Minibinder design against the sporulation protein YlmC

The target is the PRC-barrel domain sporulation protein YlmC from Actinophytocola.

Target sequence: MMKTDDEDMCGLAVHDSHGEKIGTVREVWADERTGAPEWIWVDTGFLGMHHSFVPLRSAEVTAGYVAVAIPKQVVDDAPRVHPVGDTMEAVEQDVLRAYYRMEMSR

Starting binder sequence: HRRLSRAEEFLRFIDRARSVLRLFIERLEEDPFDEEVLFRLIEFSGSVLAIVEERFPERLPTVIEMVTDVFERVGELRERYLRNGGSPQ

Modelled complex:
């Protein structure tokens, strides 16, 4: 998984489906094989002290912000991943995918 | 990639602003009623908002939320301080 140059969402505020603030979009990440955008990397917590990856398929840009169809707590509890440069380890990608598959199936 | 996009410029700007805001919060954690520090925080926050409104108006909601969070934190620090009898615990 790798960082892309998709800039339309970067810097926008992120809110959950109930309007609760999650954070700020930092980057969009794509599947290395396909080039298809898959994740948004969001600065979370007070003054962006934390970060989480959120599935792009859950996100819509509306009225100058990003709305995600995921509760804030699910994003805050997501496995913490720290990309090195422009890449993420395969095991971390698998953990993220499994986490969101489980949480979004509820 | 020597040229920065507007998004990269904004993100660099907000990162610098966050760093300065964290320093103000650290000072107010020690003394939440330091009025000189609070005045300078208000002044800095206003400057950040003015710059964003001029240069990155599409990102103004993001920055308004950030500034709101900062002043909510100051209120929490003050309440904790009063509850602790004037101790910065």
């Amino acid at each position: 998984m790798m960082k892309t140059d998709d800039e339309d969402m970067c810097g926008l505020a992120v809110h959950d489906s109930h309007g609760e603030k999650i954070g700020t979009v930092r980057e969009v990440w794509a599947d290395e094989r396909t080039g298809a955008p898959e994740w948004i990397w969001v600065d979370t917590g007070f003054l962006g002290m934390h970060h989480s990856f959120v599935p792009l398929r859950s996100a819509e840009v509306t009225a100058g912000y990003v709305a995600v169809a995921i509760p804030k707590q699910v994003v805050d509890d997501a496995p913490r991943v720290h990309p090195v440069g422009d890449t993420m380890e395969a095991v971390e990608q698998d953990v993220l995918r499994a986490y969101y598959r489980m949480e979004m199936s509820r | 990639h020597r040229r920065l996009s507007r998004a990269e410029e904004f993100l660099r700007f907000i990162d610098r602003a966050r760093s300065v805001l964290r320093l103000f919060i650290e000072r107010l954690e020690e003394d939440p009623f330091d009025e000189e520090v609070l005045f300078r925080l208000i002044e800095f926050s206003g400057s950040v908002l003015a710059i964003v409104e001029e240069r990155f108006p599409e990102r103004l909601p993001t920055v308004i939320e950030m500034v709101t969070d900062v002043f909510e934190r100051v209120g929490e620090l003050r309440e904790r301080y009063l509850r602790n009898g004037g101790s910065p615990q």

Every structure and effect on binding described here comes from computation, not experiment.

The first step makes two changes to the binder, Ile25→Leu in helix 1 and Arg73→His in helix 3. Both original residues rest against the target's loop residue Phe46. Once these changes are in place, the binder is predicted to bind much more loosely, so neither is kept. The variant has no reliable modelled placement, which leaves its contacts unknown. Different branching at position 25 or shorter reach at 73 could spoil the fit around that ring.

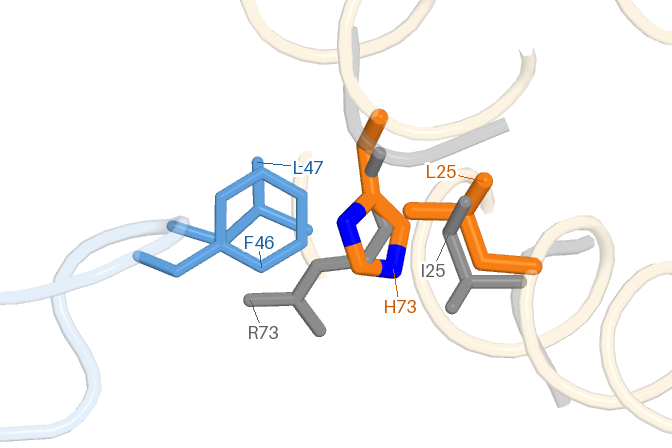
Ile25→Leu and Arg73→His near target Phe46 and Leu47, with old side chains in gray, new ones in orange and target residues in blue. Each close-up shows one of several predicted models, with close polar atoms joined by dashes; a bond that most other predictions lack is treated as absent in the text.

Step 2 combines Ser5→Glu, in the loop before helix 1, with Ile25→Val. Ser5 hydrogen-bonds to target Glu7, and Ile25 touches target Phe46. The predicted effect on binding is unfavorable, and the starting design stays. No dependable bound structure emerges. Glutamate may repel target Glu7, and valine offers the ring less nonpolar surface, but their effects cannot be separated.

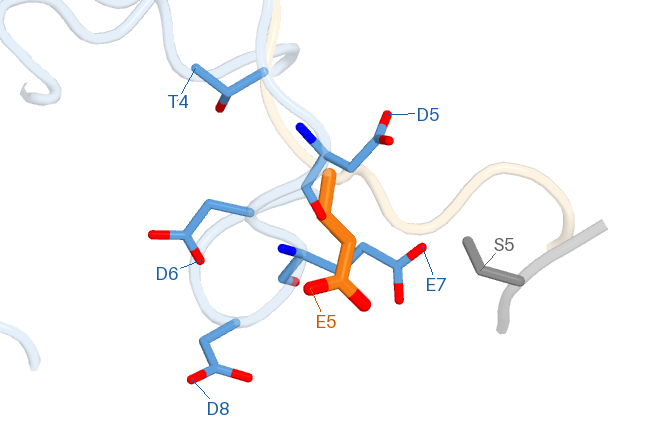
Ser5→Glu, overlaid on the earlier design's pose, beside target residues Thr4 to Asp8.

Step 3 tries Phe10→Arg in helix 1, where the phenylalanine lies against Gly11 in a target strand. Relative to the best design so far, this seems to strongly disfavor the modelled complex, and it is dropped. The binder's position becomes uncertain. Glycine leaves the backbone exposed for a flat ring to cover, a role that a flexible, charged arginine probably fills poorly.

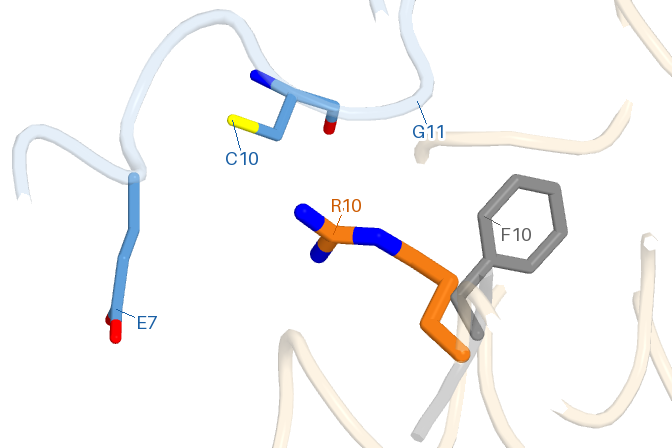
Phe10→Arg, overlaid on the earlier design's pose, with target Glu7, Cys10 and Gly11.

Step 4 is Asp69→Asn in helix 3. The aspartate forms a salt bridge with target Lys21 and also touches target Phe46. With this change, the binder is expected to hold the target far more weakly, so Asp69 stays. No convincing complex is predicted. Asparagine is nearly the same size but neutral, which suggests that the negative charge facing the lysine is what matters.

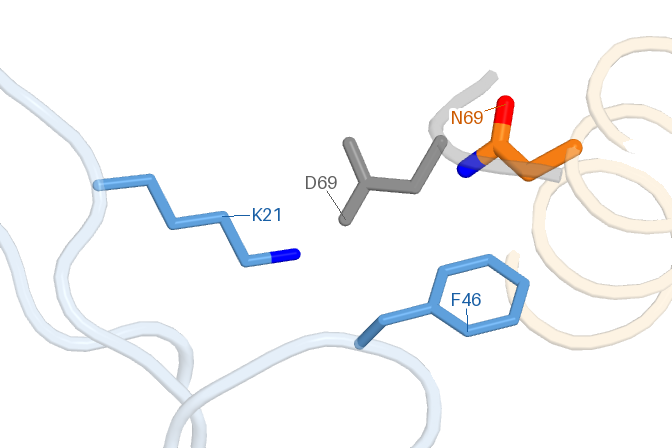
Asp69→Asn with target Lys21 and Phe46.

Step 5 pairs Arg22→Ile in helix 1 with Asp69→Trp. Arg22 lies along target Leu47 and hydrogen-bonds to its backbone, while Asp69 meets target Lys21 and Phe46. The computed verdict on binding is strongly unfavorable, and both changes are discarded. The new contacts cannot be read with confidence. Isoleucine's side chain cannot donate a hydrogen bond and tryptophan cannot form a salt bridge, so either loss could be responsible.

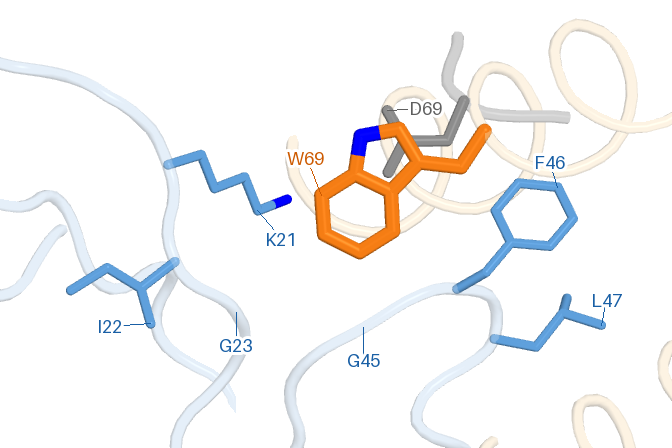
Asp69→Trp among target Lys21, Ile22, Gly23, Gly45, Phe46 and Leu47.

Step 6 introduces Ser5→Thr and Arg6→Val at the entry to helix 1. Ser5 has its hydrogen bond to target Glu7, and Arg6 makes no consistent contact with the target. Compared with the best design so far, the pair is predicted to favor complex formation, and both changes are carried forward. Thr5 only grazes target Glu7, and Val6 has no stable partner on the target. The contacts do not explain the gain, and neither change can be credited alone.

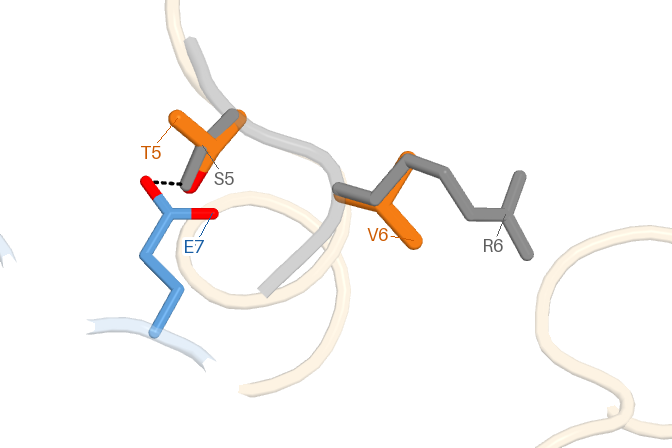
Ser5→Thr and Arg6→Val with target Glu7.

Step 7 makes Glu9→Gln and Arg18→Lys, both in helix 1. Glu9 has no lasting target contact. Arg18 forms a salt bridge with target Asp43 and leans on target Leu47, close to the like-charged target Arg26. Once both are changed, predicted binding is much weaker, and the pair is set aside. The variant lacks a trustworthy placement. Position 18 is the likelier cause because it sits in the interface, though this step alone cannot show that.

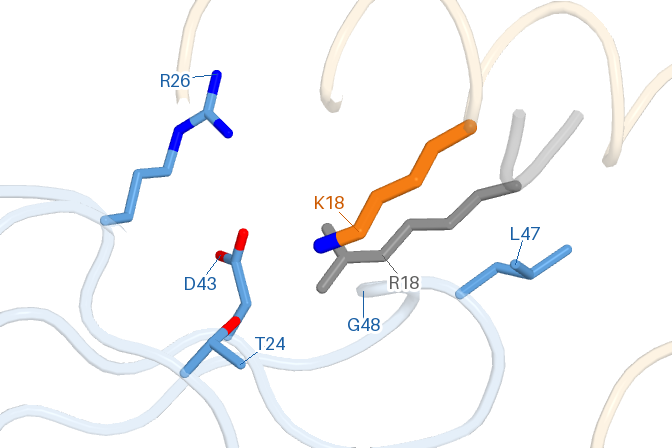
Arg18→Lys with target Thr24, Arg26, Asp43, Leu47 and Gly48.

Step 8 combines Arg18→Tyr with Thr62→Ile in helix 3. Arg18 pairs with target Asp43, while Thr62 hydrogen-bonds to the backbone of target Gly11 and Ala13 and touches target Thr24. The prediction for binding is strongly unfavorable, and neither change is retained. No bound arrangement is well supported. Tyrosine lacks the positive charge and isoleucine lacks the hydroxyl, so two polar anchors may be lost together.

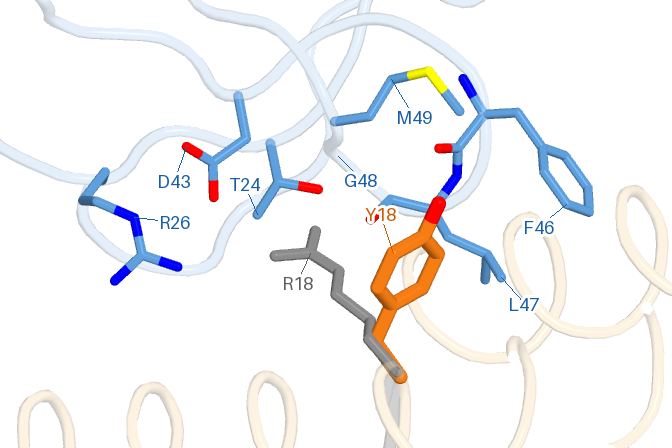
Arg18→Tyr, overlaid on the earlier design's pose, with target Thr24, Arg26, Asp43 and Phe46 to Met49.

Step 9 tries Thr62→Tyr and Asp69→Leu. The threonine bonds to the target's strand backbone, and the aspartate pairs with target Lys21. Against the best design so far, the modelled complex appears heavily disfavored, and the variant is dropped. Its contacts remain unresolved. Tyrosine carries its hydroxyl much farther out than threonine, perhaps too far for the same bonds, and leucine removes the charge at position 69.

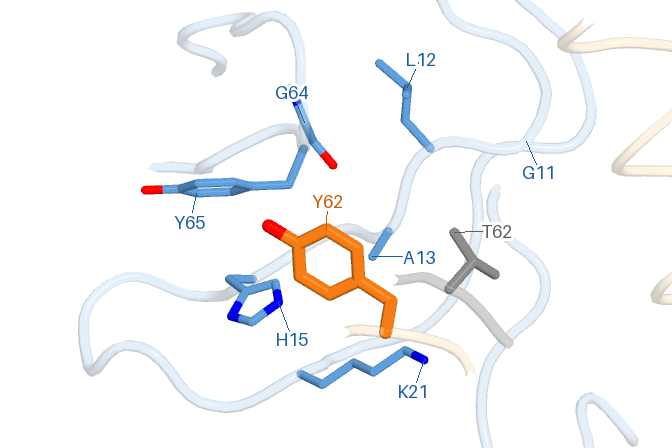
Thr62→Tyr with target Gly11, Leu12, Ala13, His15, Lys21, Gly64 and Tyr65.

Step 10 is Glu58→Asp, in the loop before helix 3. The glutamate only brushes target Leu12 and Gly64. With aspartate in its place, the binder is predicted to bind about as before, and Glu58 stays. Asp58 keeps just a faint contact with target Leu12. Shortening a peripheral side chain while preserving its charge probably disturbs little.

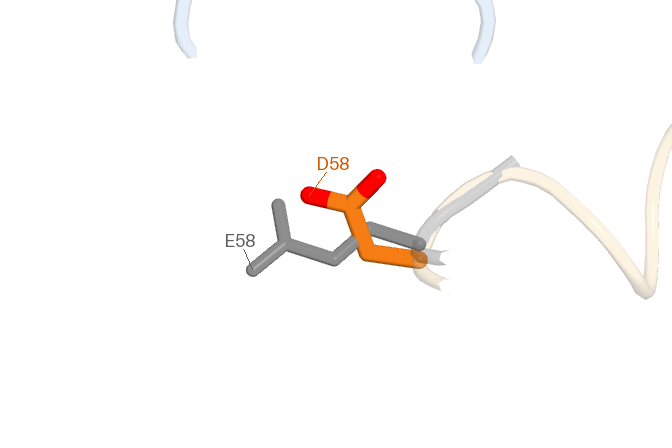
Glu58→Asp, with no target residue close enough to be drawn.

Step 11 pairs Arg59→Ile, in the same loop, with Asp69→Trp. Arg59 hydrogen-bonds to the backbone of target Cys10 and lies over target Gly11 and Leu12, while Asp69 bridges to target Lys21. The computed effect on binding is very unfavorable, so both changes are left out. The binder has no secure placement. Isoleucine lacks arginine's reach and hydrogen-bond donors, but losing the charge at 69 could account for the result by itself.

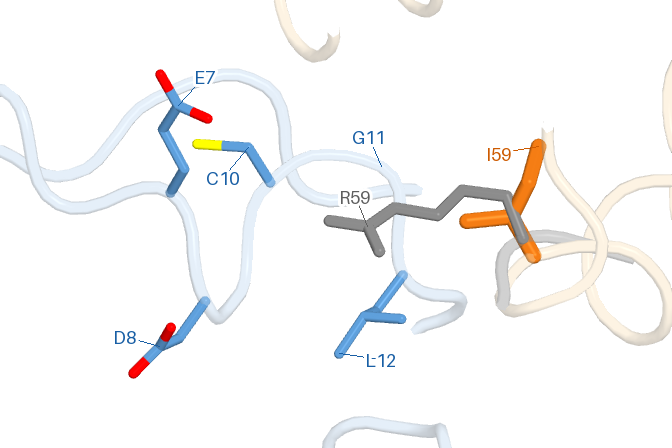
Arg59→Ile, overlaid on the earlier design's pose, with target Glu7, Asp8, Cys10, Gly11 and Leu12.

Step 12 makes Arg18→Lys alone, replacing the residue that contacts target Asp43 and Leu47. Relative to the best design so far, this is predicted to disfavor the complex sharply, and Arg18 remains. Again the bound structure is uncertain. Positive charge appears insufficient here: arginine's longer reach and flat guanidinium group probably suit the aspartate and leucine better. This change could explain step 7 without any contribution from Glu9→Gln.

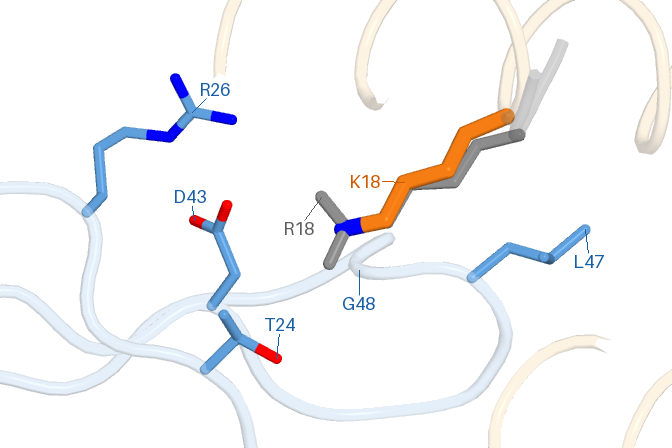
Arg18→Lys as a single change, with target Thr24, Arg26, Asp43, Leu47 and Gly48.

Step 13 combines Phe10→Leu with Arg18→Lys. Phe10 covers target Gly11, and Arg18 pairs with target Asp43. Once the two are swapped in, the binder is expected to bind far more loosely, and neither is adopted. No reliable complex is obtained. Since Lys18 alone has a similar predicted cost, the step says little about whether leucine can replace the ring.

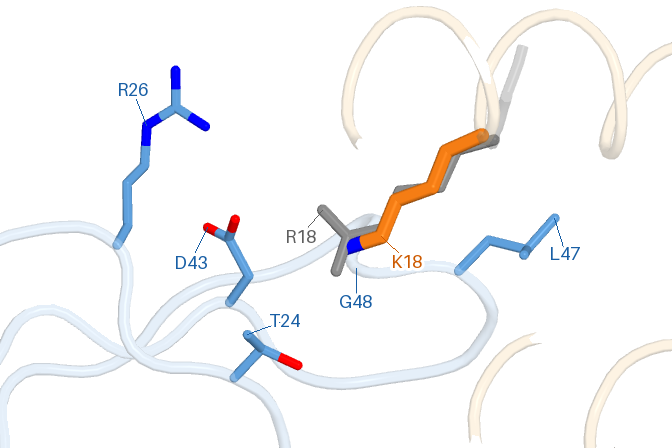
Arg18→Lys in the double variant, with target Thr24, Arg26, Asp43, Leu47 and Gly48.

Step 14 tries Phe10→Met with Val70→Ala in helix 3. Phe10 rests on target Gly11, and Val70, which touches target Leu47 in the starting design, now sits against target Phe46. The predicted effect on binding is strongly unfavorable, and both original residues stay. The variant cannot be placed with confidence. Methionine gives up the flat ring and alanine gives up two methyl groups, so poorer packing at either site is plausible.

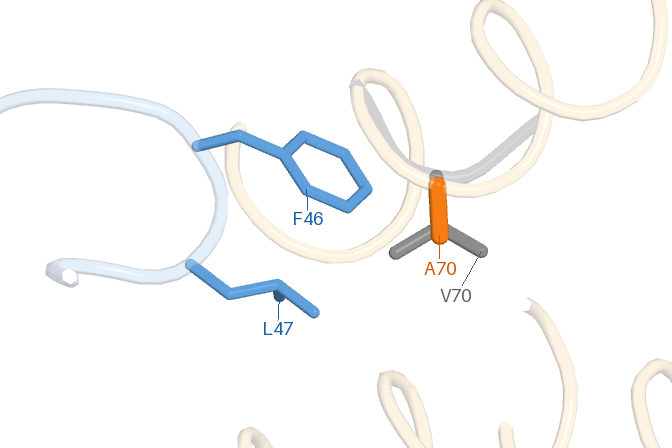
Val70→Ala, overlaid on the earlier design's pose, with target Phe46 and Leu47.

Step 15 is Glu65→Asp in helix 3. The glutamate hydrogen-bonds to target His15 and lies against target Lys21. Beside the best design so far, this change seems to greatly disfavor the modelled complex, and it is not kept. There is no dependable view of the new contacts. The charge is unchanged, so the likely problem is that aspartate, one carbon shorter, falls short of the histidine.

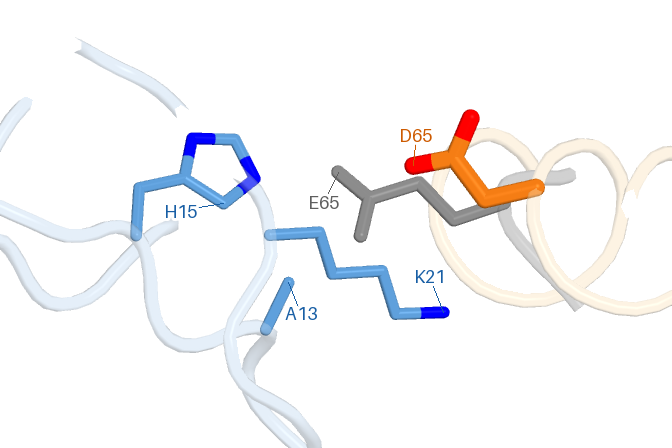
Glu65→Asp with target Ala13, His15 and Lys21.

Step 16 makes Asp15→Pro in helix 1 and Arg73→Gln. Asp15 forms a salt bridge with target Arg26, despite the nearby negative charge of target Asp43, and Arg73 touches target Phe46. With both changes, computed binding is much weaker, and the pair is discarded. The binder's placement is unresolved. Proline removes the charge and may distort the helix, while glutamine may cover less of the target's ring.

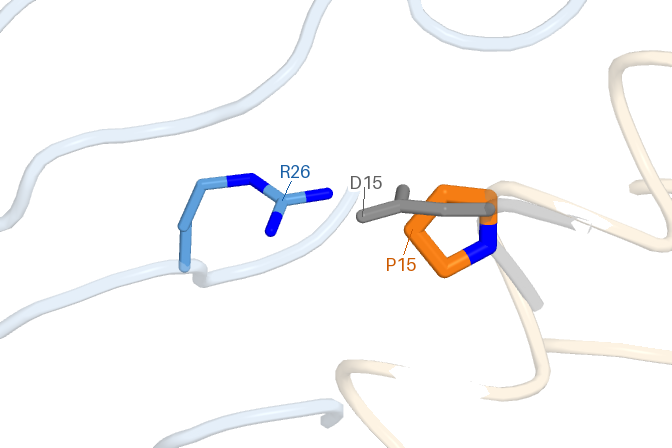
Asp15→Pro, overlaid on the earlier design's pose, with target Arg26.

Step 17 is Pro61→Ile, near the start of helix 3, where the proline has no regular contact with the target. The predicted effect on binding is favorable, and the change is kept. Ile61 packs against the target's loop residue Gly64, and elsewhere binder Ala7 gains a contact with target Cys10. The branched nonpolar side chain probably covers surface that proline leaves open, and the binder may settle a little differently as a result.

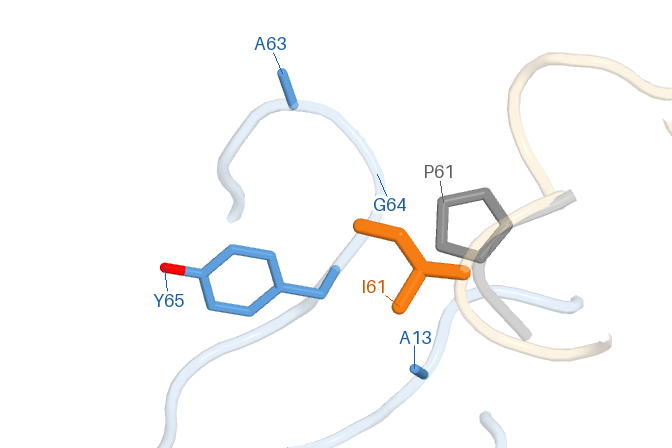
Pro61→Ile with target Ala13, Ala63, Gly64 and Tyr65.

The best design overall carries Ser5→Thr, Arg6→Val and Pro61→Ile. It is predicted to bind far better than the starting design, and its interface is modelled with confidence.

Final binder sequence: HRRLTVAEEFLRFIDRARSVLRLFIERLEEDPFDEEVLFRLIEFSGSVLAIVEERFPERLITVIEMVTDVFERVGELRERYLRNGGSPQ

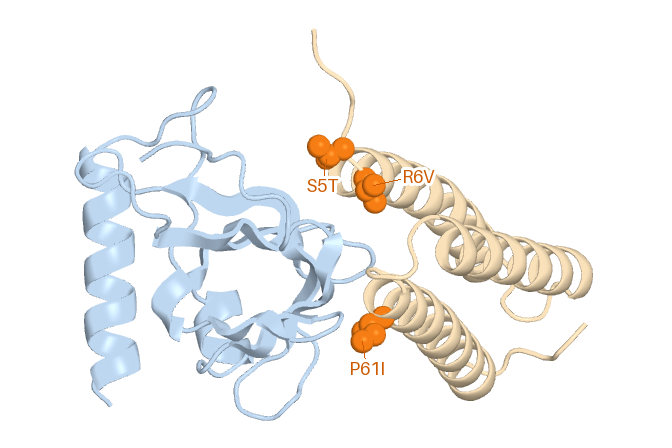
The whole final complex, with the target in pale blue, the binder in pale orange and the side chains that differ from the start as orange spheres.

For this target, the predictions favor precisely fitted polar side chains alongside nonpolar packing. Single changes give the clearest support to arginine at binder position 18 for target Asp43, glutamate at 65 for target His15, a negative charge at 69 for target Lys21, and phenylalanine at 10 over target Gly11. Isoleucine at 61 adds packing against target Gly64. Thr5 and Val6 are favored as a pair, for reasons that remain unclear.

Other positions are supported by their modelled contacts and, at most, by combined changes. Binder Leu21, Ile25, Met66, Val70 and the long side chains of Arg22 and Arg73 surround target Phe46 and Leu47. Binder Leu11 and Asp15 meet target Arg26 with packing and an opposite charge, respectively. Binder Arg22, Arg59 and Thr62 supply hydrogen bonds to the target's backbone.

The predictions argue against lysine at 18, a shorter acid at 65, a neutral residue at 69 and arginine at 10, however conservative some of these look. They favor preserving the central contacts and seeking gains at the edges of the interface.